Student: Which surface of the Acidaminococcus sensory transduction regulator does this nanobody cover?

The target is: MEYNKGNSKKGRDPMNKRAERFKKFIADQKVEGFTIEEPKSEPNNLVLFRSNFRMDGNLLPFGIFVDDTPFAMIRVVVVAEALRDDNEKEVTGLINQLNLKYKPYKFYIDGAKNLMAESCVIFRDGEDAVGDMLLFVLNLAQQDLGKEYKAIMQTVWGKGSEDKKQN

The starting nanobody is: QLQLVESGGGLVQPGGSLRLSCEASGFISDLDDDYWYRQAPGKQRELVAFISANRNTLYADSVKGRFTISRDNAKNTVYLQMNSLRPEDTAIYYCVTSILGVRGYRRYWGKGTPVTVSS

Here is the predicted structure of the unmutated complex.
């Protein structure tokens, strides 16, 4: 009995099925630029797909977090280290307005003061269109962030900081 | 505690070359993204070059064809080869490593290495 014949199993923990589907989808679409991780210290067989958007000469890191739960998360770093004492009111107001405007995303400040945009994609058991659903939301996020990016950067850096910076 | 130390900066004539190095202490991962930024006096910091963990690269338009980012995982070092240098390349150059994971996003900055391209 050849162990590799079925790629069985092998007393191994297989990559979760939705991550396998997305991995095959991006390979079939010849999408390059994703880094794929399986952090074994995390529960639910998490697989992390990382890449970047380009906007106005800046790179916006993003990750797609796919595990055994029904939920996948798309997380985008919109502006690194965005929140400061001198812009808190303006940035908080911007975040509220963005959350009022957009259905698919939540905008928030993380523990390291980054401005984040995040979407949750919910799958039924047996979902066949995992790659299409994730790519659809990802493309929407890229488009919507592209529309907002200049206003976001003006809000974050427009308070007269000489350290106006891109990501 | 991750630390980044740049080296290789200095004074060079226009048209010359320099190779910057950024050595990371204590952390070795093919999963990190690496960047070079620069900041000229009185100007905003700008992205110069990027290399992903799986070695995809991006460059600012102002340096395409002249600068090359590379990574040596065995030495824990990221390089920026700068050819055909111009006075407008004068700046402090910073290396940056970033990690995006379950617990959020972190960037680690070096202290910078000055590069002067004299007229």
């Amino acid at each position: 009995m050849e162990y590799n014949k079925g790629n069985s199993k092998k007393g191994r923990d297989p990559m979760n099925k939705r991550a396998e589907r997305f991995k095959k989808f991006i390979a079939d679409q010849k999408v390059e630029g994703f880094t794929i991780e399986e952090p074994k210290s995390e529960p639910n067989n998490l697989v992390l797909f990382r890449s970047n958007f380009r906007m106005d000469g800046n790179l916006l890191p993003f990750g797609i977090f796919v595990d055994d739960t029904p939920f996948a998360m798309i997380r985008v770093v919109v502006v690194a280290e965005a929140l400061r004492d001198d812009n808190e009111k303006e940035v908080t107001g911007l975040i509220n307005q963005l959350n009022l405007k957009y259905k698919p995303y939540k905008f928030y400040i993380d523990g390291a003061k980054n401005l984040m945009a995040e979407s949750c994609v919910i799958f039924r058991d047996g979902e066949d269109a995992v790659g299409d659903m994730l790519l659809f939301v990802l493309n929407l996020a890229q488009q919507d962030l592209g529309k907002e990016y200049k206003a976001i950067m003006q809000t974050v850096w427009g308070k007269g900081s000489e350290d106006k910076k891109q990501n | 505690q991750l630390q980044l130390v740049e080296s290789g900066g200095g004074l060079v004539q226009p048209g010359g070359s320099l190779r910057l190095s950024c050595e990371a202490s204590g952390f070795i991962s093919d999963l990190d993204d690496d960047y070079w930024y620069r900041q000229a006096p009185g100007k905003q910091r700008e992205l110069v070059a990027f290399i992903s963990a799986n070695r995809n690269t991006l460059y600012a338009d102002s340096v395409k064809g002249r600068f090359t980012i590379s990574r040596d995982n065995a030495k824990n070092t990221v390089y920026l080869q700068m050819n055909s240098l111009r006075p407008e390349d004068t700046a402090i150059y910073y290396c940056v490593t970033s990690i995006l994971g379950v617990r959020g996003y972190r960037r680690y900055w070096g202290k910078g290495t000055p590069v002067t391209v004299s007229s």

Tutor: It covers a face of beta strands and the adjoining loops, where nonpolar side chains lie among charged ones. The structures and binding effects are all computational predictions, with no experimental measurements behind them. Numbering runs sequentially along each chain, without an antibody scheme.

Student: Each trial changes the best nanobody so far, which I call the reference. Does p.Leu58Ile + p.Tyr105Asp make the association with the target less stable?

Tutor: Yes, it is predicted to be far less stable. In the reference, Leu58 in CDR2 rests against target Arg54 and Leu59, while Tyr105 in CDR3 covers target Pro61 and Val77. Aspartate probably suits that nonpolar patch poorly, but the variant cannot be placed reliably. The start remains the reference.

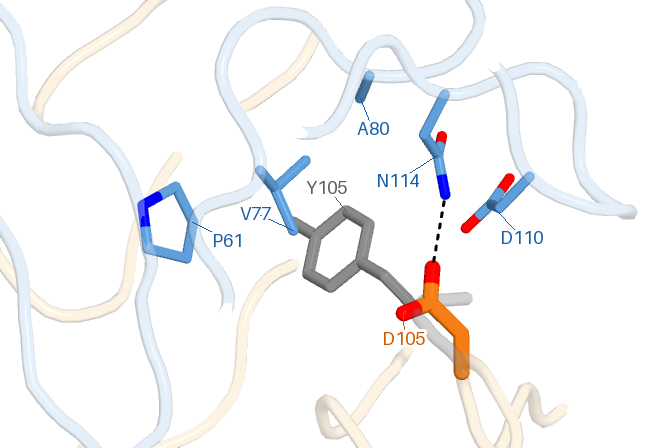
Binder p.Tyr105Asp beside target Pro61, Val77 and Asn114, with the old side chain gray, the new one orange and target residues blue. These views use one predicted model apiece and draw its polar contacts as dashes; a bond that most other predictions lack is treated as absent in the text.

Student: Tell me what p.Asn56Ser + p.Leu58Ile does to affinity.

Tutor: It raises predicted affinity, and this becomes the reference. In CDR2, Ser56 only grazes target Gly33, as asparagine does, and Ile58 keeps leucine's partners. Binder Arg107 gains a hydrogen bond to the backbone of target Gln166, but the local contacts do not explain the improvement. Since Ile58 is tolerated here, Asp105 probably accounts for the previous loss.

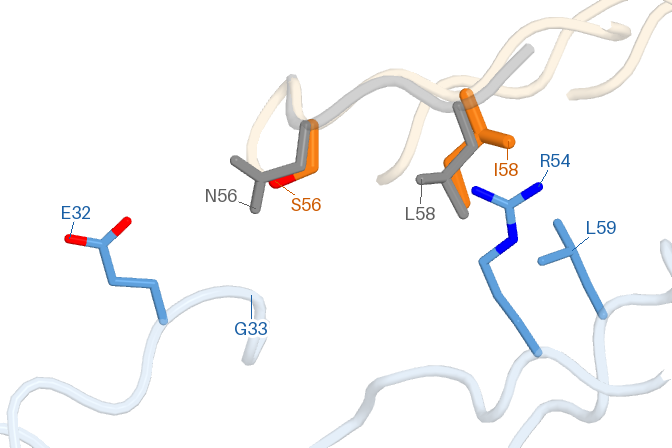
Binder p.Asn56Ser + p.Leu58Ile with target Gly33, Arg54 and Leu59.

Student: Is p.Asn54Asp + p.Ile58Asp worth synthesizing for tighter binding?

Tutor: No, it is predicted to bind worse. Binder position 54 trades a hydrogen bond to the backbone of target Phe34 for one from its own backbone to target Thr35. Binder Asp58 forms a salt bridge with target Arg54 but leaves target Leu59. The charge pair may not repay the lost nonpolar contact.

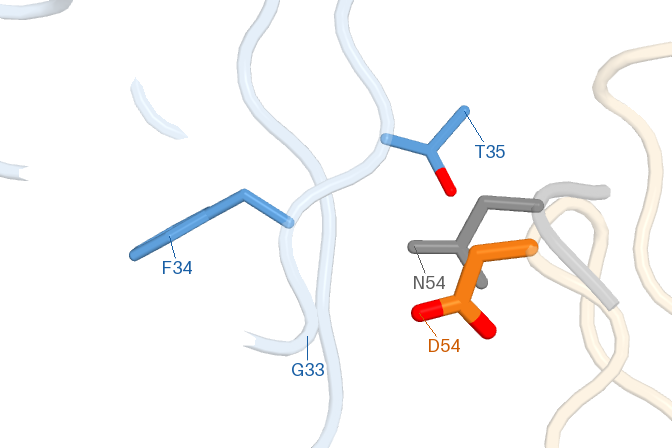
Binder p.Asn54Asp beside target Gly33, Phe34 and Thr35.

Student: Tighter or looser binding after p.Tyr35Phe + p.Ile58Leu?

Tutor: Much looser, by prediction. Tyr35 in CDR1 brushes target Leu59 and Pro61, whereas phenylalanine makes no consistent contact. Binder Leu58 keeps target Leu59 but loses target Arg54. Binder Arg107 loses its hydrogen bond, while binder Asp33 gains one to target Asn52. These modest differences hardly explain so large a drop.

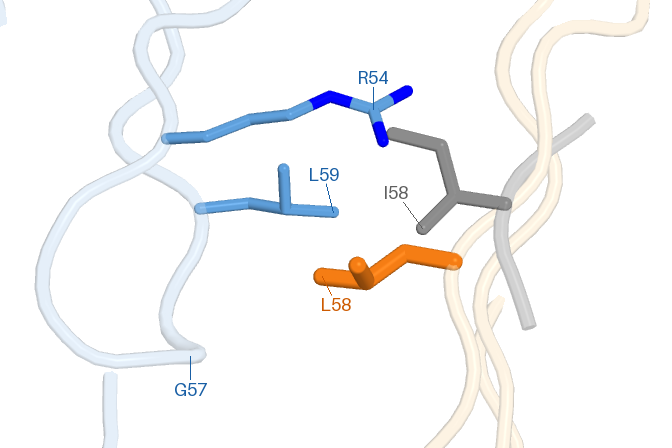
Binder p.Ile58Leu near target Arg54, Gly57 and Leu59.

Student: Say what p.Tyr35Leu + p.Tyr105Thr does to the interaction.

Tutor: It greatly loosens the modelled interaction. Both binder rings are gone, and no dependable arrangement emerges. Threonine may be too small to cover target Pro61 and Val77, though either change could contribute.

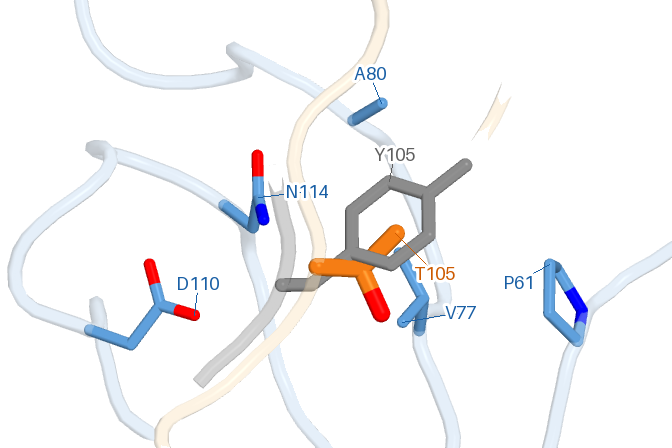
Binder p.Tyr105Thr with target Pro61, Val77 and Asn114.

Student: Does p.Phe50Thr + p.Asn54Tyr make the association less stable?

Tutor: Yes, the computed association is far less stable. In CDR2, Thr50 still meets target Leu59, but has less nonpolar surface to offer than phenylalanine. Binder Tyr54 lies against target Glu32 and Gly33, without the hydrogen bond to target Phe34. The nanobody also shifts and its Arg107 loses its hydrogen bond, so the cause is hard to localize.

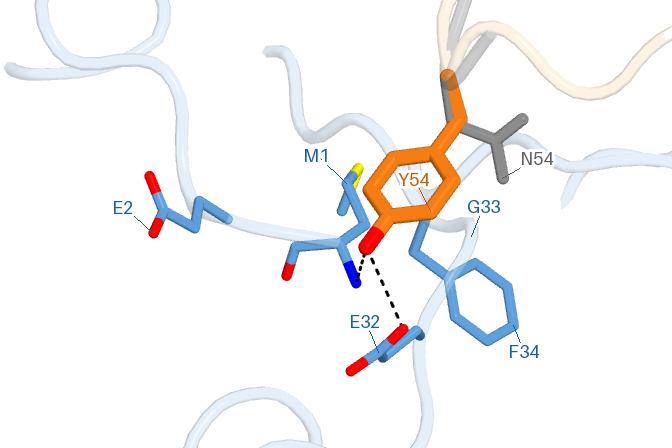
Binder p.Asn54Tyr near target Glu32, Gly33 and Phe34, with the old binder laid onto the new pose.

Student: What does p.Leu31Asn + p.Gly101Ala do to affinity?

Tutor: It leaves predicted affinity about unchanged, so the reference stays. Like leucine, Asn31 in CDR1 contacts target Glu37 and hydrogen-bonds through its backbone to target Arg50, which requires no particular side chain. Ala101 in CDR3 skims target Phe65 and Arg75, losing glycine's backbone bond to the latter at no evident net cost.

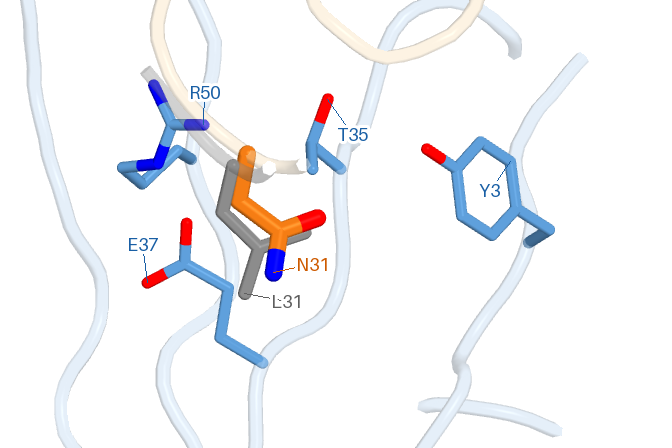
Binder p.Leu31Asn beside target Glu37 and Arg50.

Student: Is p.Ala53Gln + p.Arg107Ser worth making if I want tighter binding?

Tutor: No, weaker binding is expected. Binder position 53 hardly reaches target Thr35 and Arg50 with either residue. In CDR3, Arg107 contacts target Ala80 and the backbone of target Gln166, whereas the short serine only grazes target Glu81. Lost reach is a plausible cause, and binder Tyr37 also loses its hydrogen bond to target Asn167.

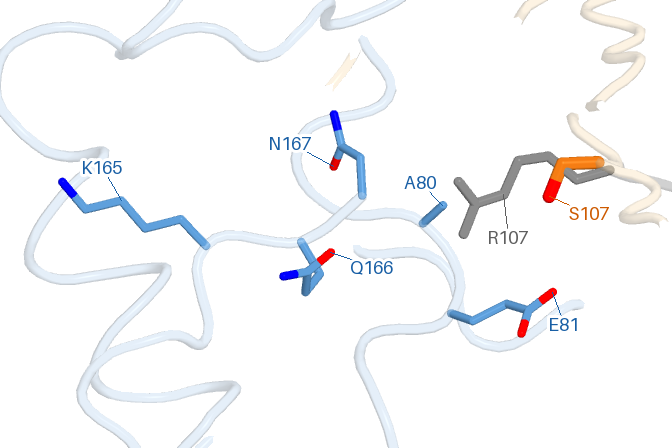
Binder p.Arg107Ser with target Ala80, Glu81 and Gln166.

Student: Tighter or looser after p.Ser56Asn + p.Leu100Phe?

Tutor: Tighter in the prediction, and both changes enter the reference. In CDR3, Leu100 rests on target Phe62, while phenylalanine also reaches target Arg50, Pro61, Gly63, Arg75 and Val77. The broad ring seems to cover these strands better, although binder Tyr37, Gly101 and Val102 lose hydrogen bonds. CDR2 may contribute too, as the restored Asn56 settles against target Gly33 and binder Asn54 gains a hydrogen bond to target Thr35.

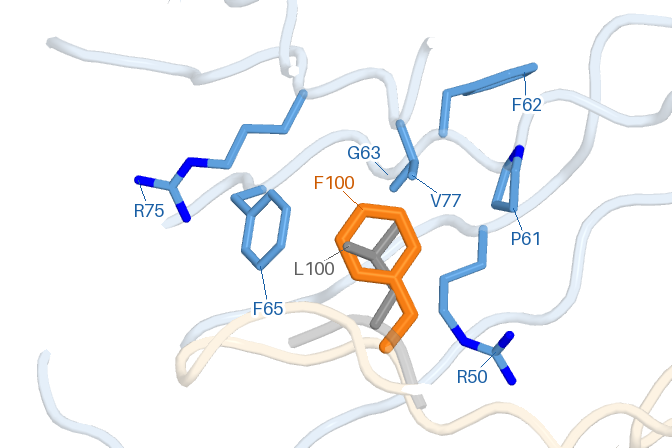
Binder p.Leu100Phe among target Arg50, Pro61, Phe62, Gly63, Arg75 and Val77.

Student: Say what p.Asn54Thr + p.Phe100Glu does to the interaction.

Tutor: It loosens the predicted interaction sharply. Binder Thr54 touches target Thr35 but lacks both of asparagine's hydrogen bonds. Binder Glu100 contacts target Arg50 and bonds to the backbone of target Gly63, yet gives up the ring's other partners. Despite its arginines, this patch appears to prefer nonpolar bulk to negative charge.

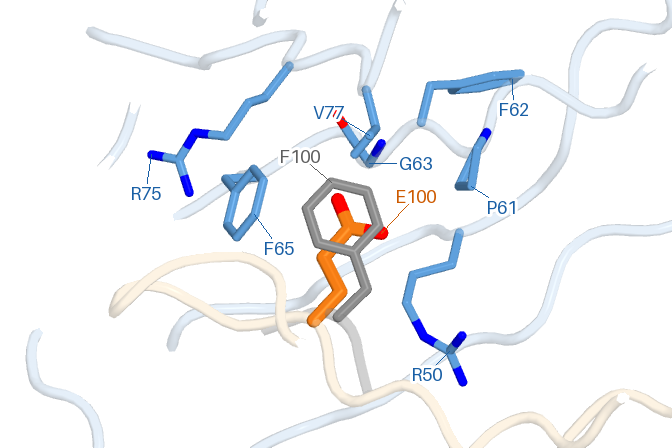
Binder p.Phe100Glu among target Arg50, Phe62, Gly63 and Arg75.

Student: Does p.Phe50Ile + p.Asn54His destabilize the association?

Tutor: Yes, the modelled complex is less stable. Binder Ile50 keeps target Leu59 and adds target Asn58, while binder His54 hydrogen-bonds to target Gly33 and Thr35. However, the nanobody moves, breaking the salt bridge from its Asp33 to target Arg50 and bringing its Asp30 near target Glu37. Those electrostatic costs may outweigh the new contacts.

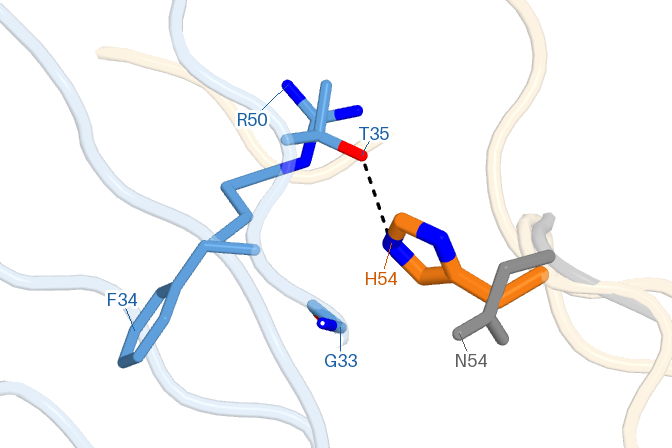
Binder p.Asn54His near target Gly33, Phe34 and Thr35, with the old binder laid onto the new pose.

Student: Tell me how p.Asn54Glu + p.Arg103Tyr affects affinity.

Tutor: Computed affinity is about the same, and the reference stays. Binder Glu54 touches target Thr35 without asparagine's hydrogen bonds. In CDR3, Tyr103 merely brushes target Glu42, where arginine forms a salt bridge. These polar links seem dispensable, perhaps because water competes for them.

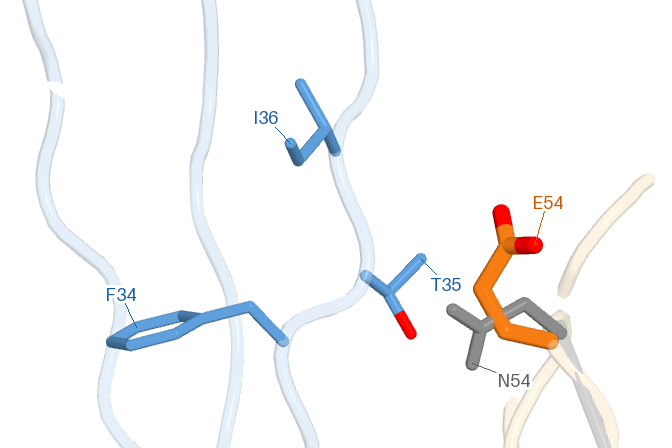
Binder p.Asn54Glu beside target Phe34, Thr35 and Ile36.

Student: Is p.Phe100Asn + p.Tyr105Ser worth synthesizing for a tighter binder?

Tutor: No, it is predicted to bind far worse. Small polar residues replace the two binder rings that share target Pro61 and Val77. That presumably uncovers the patch, though the variant's placement is too uncertain to assign contacts.

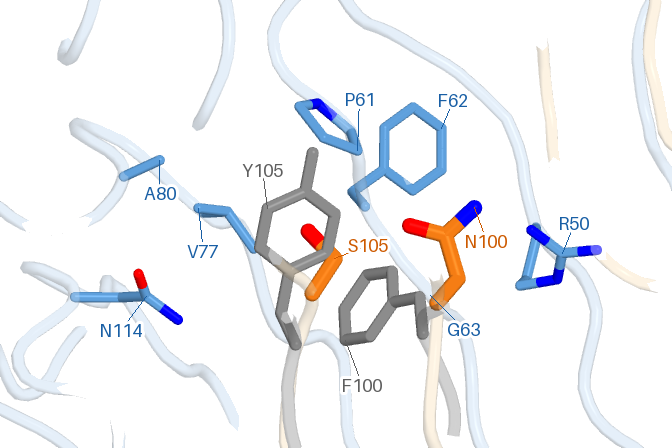
Binder p.Phe100Asn + p.Tyr105Ser with target Pro61, Phe62, Val77 and Asn114.

Student: Tighter or looser with p.Phe100Ile + p.Tyr105Trp?

Tutor: Far looser, as modelled, with no trustworthy bound arrangement. Both replacements are hydrophobic, so shape probably matters as well. Branched isoleucine may not spread across the strands like phenylalanine, and tryptophan may be too large for tyrosine's place.

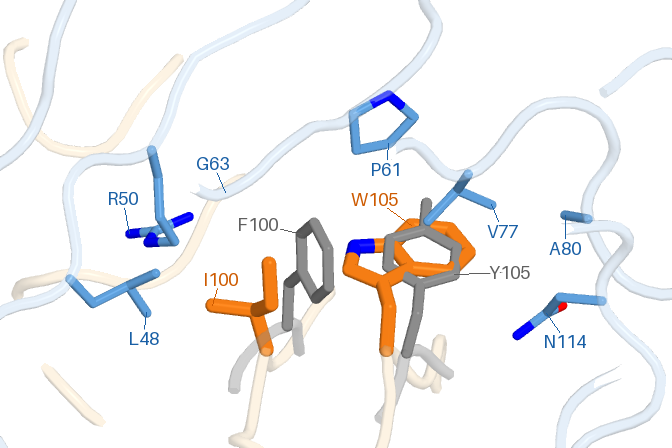
Binder p.Phe100Ile + p.Tyr105Trp with target Arg50, Pro61, Val77 and Ala80.

Student: Say what p.Tyr59Phe + p.Tyr105Lys does to the interaction.

Tutor: It greatly loosens the predicted interaction, leaving the new contacts uncertain. Tyr59 in CDR2 bonds to target Arg54 through its backbone, which phenylalanine could also do. Binder Lys105 is the likelier cause, since a flexible, charged chain replaces a ring lying on target Pro61, Val77 and Ala80.

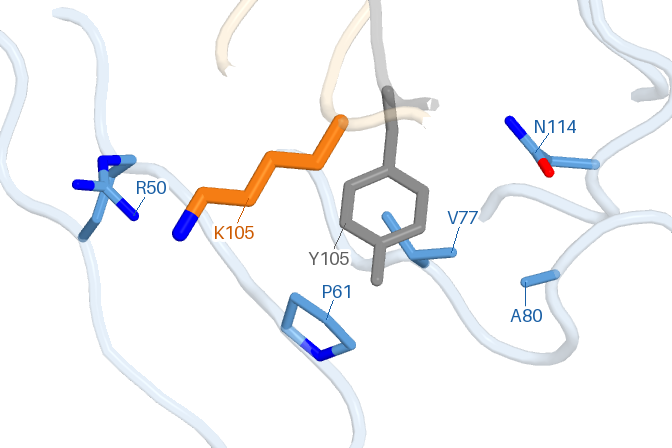
Binder p.Tyr105Lys near target Pro61, Val77 and Ala80, with the variant laid onto the reference's pose.

Student: Does p.Gly101Thr + p.Tyr105Phe make the association less stable?

Tutor: No, it is predicted to be more stable, and this becomes the reference. Binder Thr101, like glycine, only skims target Leu48 and Phe65. Binder Phe105 retains target Pro61 and Val77 and its own backbone bond to target Asn114, suggesting that tyrosine's hydroxyl is unnecessary. Elsewhere, binder Gln44 gains a hydrogen bond to target Gln166, and binder Arg107 a salt bridge with target Glu81. Neither change can be credited alone.

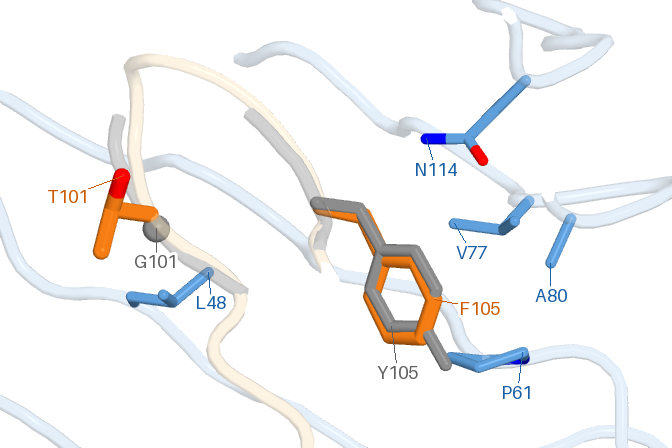
Binder p.Gly101Thr + p.Tyr105Phe with target Leu48, Pro61, Val77 and Asn114.

Student: What does p.Tyr35Phe + p.Phe105Met do to affinity?

Tutor: It lowers predicted affinity steeply, and the variant has no reliable placement. Flexible methionine may be a poor substitute for a flat ring against target Pro61 and Val77. However, binder Phe35 also appears in an earlier large loss, so it may share responsibility.

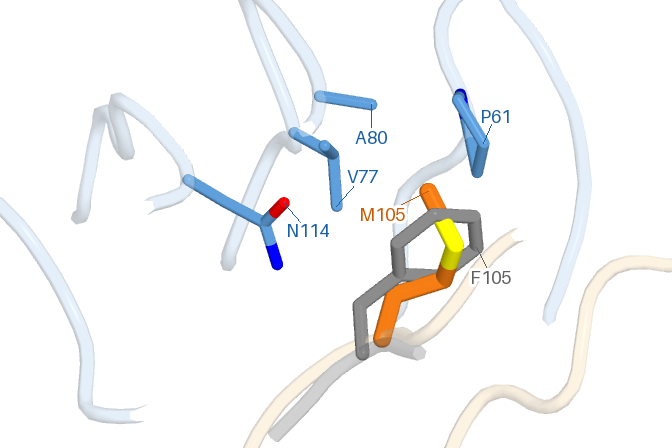
Binder p.Phe105Met beside target Pro61, Val77, Ala80 and Asn114.

Student: Is p.Tyr35Phe + p.Arg107Ile worth synthesizing for tighter binding?

Tutor: No, it is expected to bind worse. Binder Ile107 lies against target Ala80 and Glu81 but cannot keep the salt bridge, and binder Gln44 loses target Gln166. Binder Phe35 grazes target Leu59 but no longer target Pro61. Either the missing charge or the missing hydroxyl could matter.

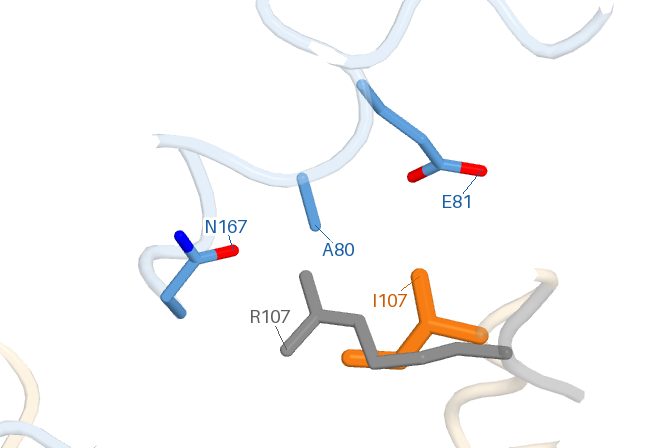
Binder p.Arg107Ile near target Ala80, Glu81 and Asn167.

Student: Which design ranks best overall?

Tutor: The one carrying p.Leu58Ile + p.Leu100Phe + p.Gly101Thr + p.Tyr105Phe, with position 56 back at asparagine. It is predicted to bind far better than the start, and its interface is modelled with confidence.

Its sequence is: QLQLVESGGGLVQPGGSLRLSCEASGFISDLDDDYWYRQAPGKQRELVAFISANRNTIYADSVKGRFTISRDNAKNTVYLQMNSLRPEDTAIYYCVTSIFTVRGFRRYWGKGTPVTVSS

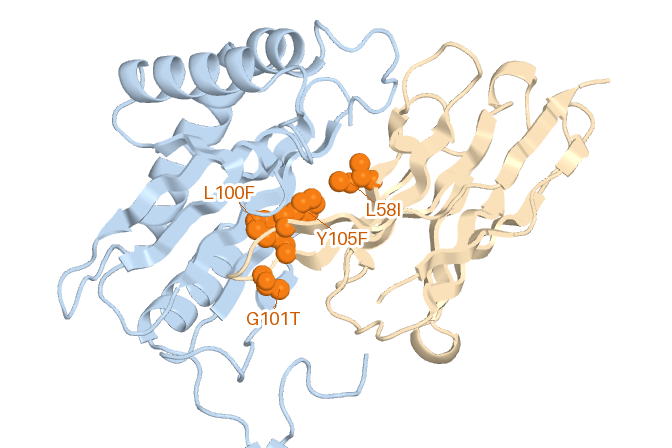
The whole final complex, with the target pale blue, the binder pale orange and side chains that differ from the start as orange spheres.

Student: What does this target want from a binder?

Tutor: Because the changes come in pairs, single-position preferences are inferences. The predictions chiefly favor two phenylalanines in CDR3: Phe100 spread across the target's strands, and Phe105 over target Pro61 and Val77. Tyrosine also serves at 105, but every variant with a small, charged, flexible or larger residue there fares far worse.

Around that core, they favor nonpolar binder Phe50 and Ile58 against target Leu59, with binder Asp33 opposite target Arg50 and binder Arg107 opposite target Glu81. They also favor keeping binder Tyr35, although its light contacts do not explain why. Binder positions 31, 101 and 103 look more permissive, and at 54 only the glutamate variant matches asparagine. The predictions argue against replacing nonpolar contacts with charges, even beside a target arginine, and against assuming that any hydrophobic side chain can stand in for a well-fitted ring.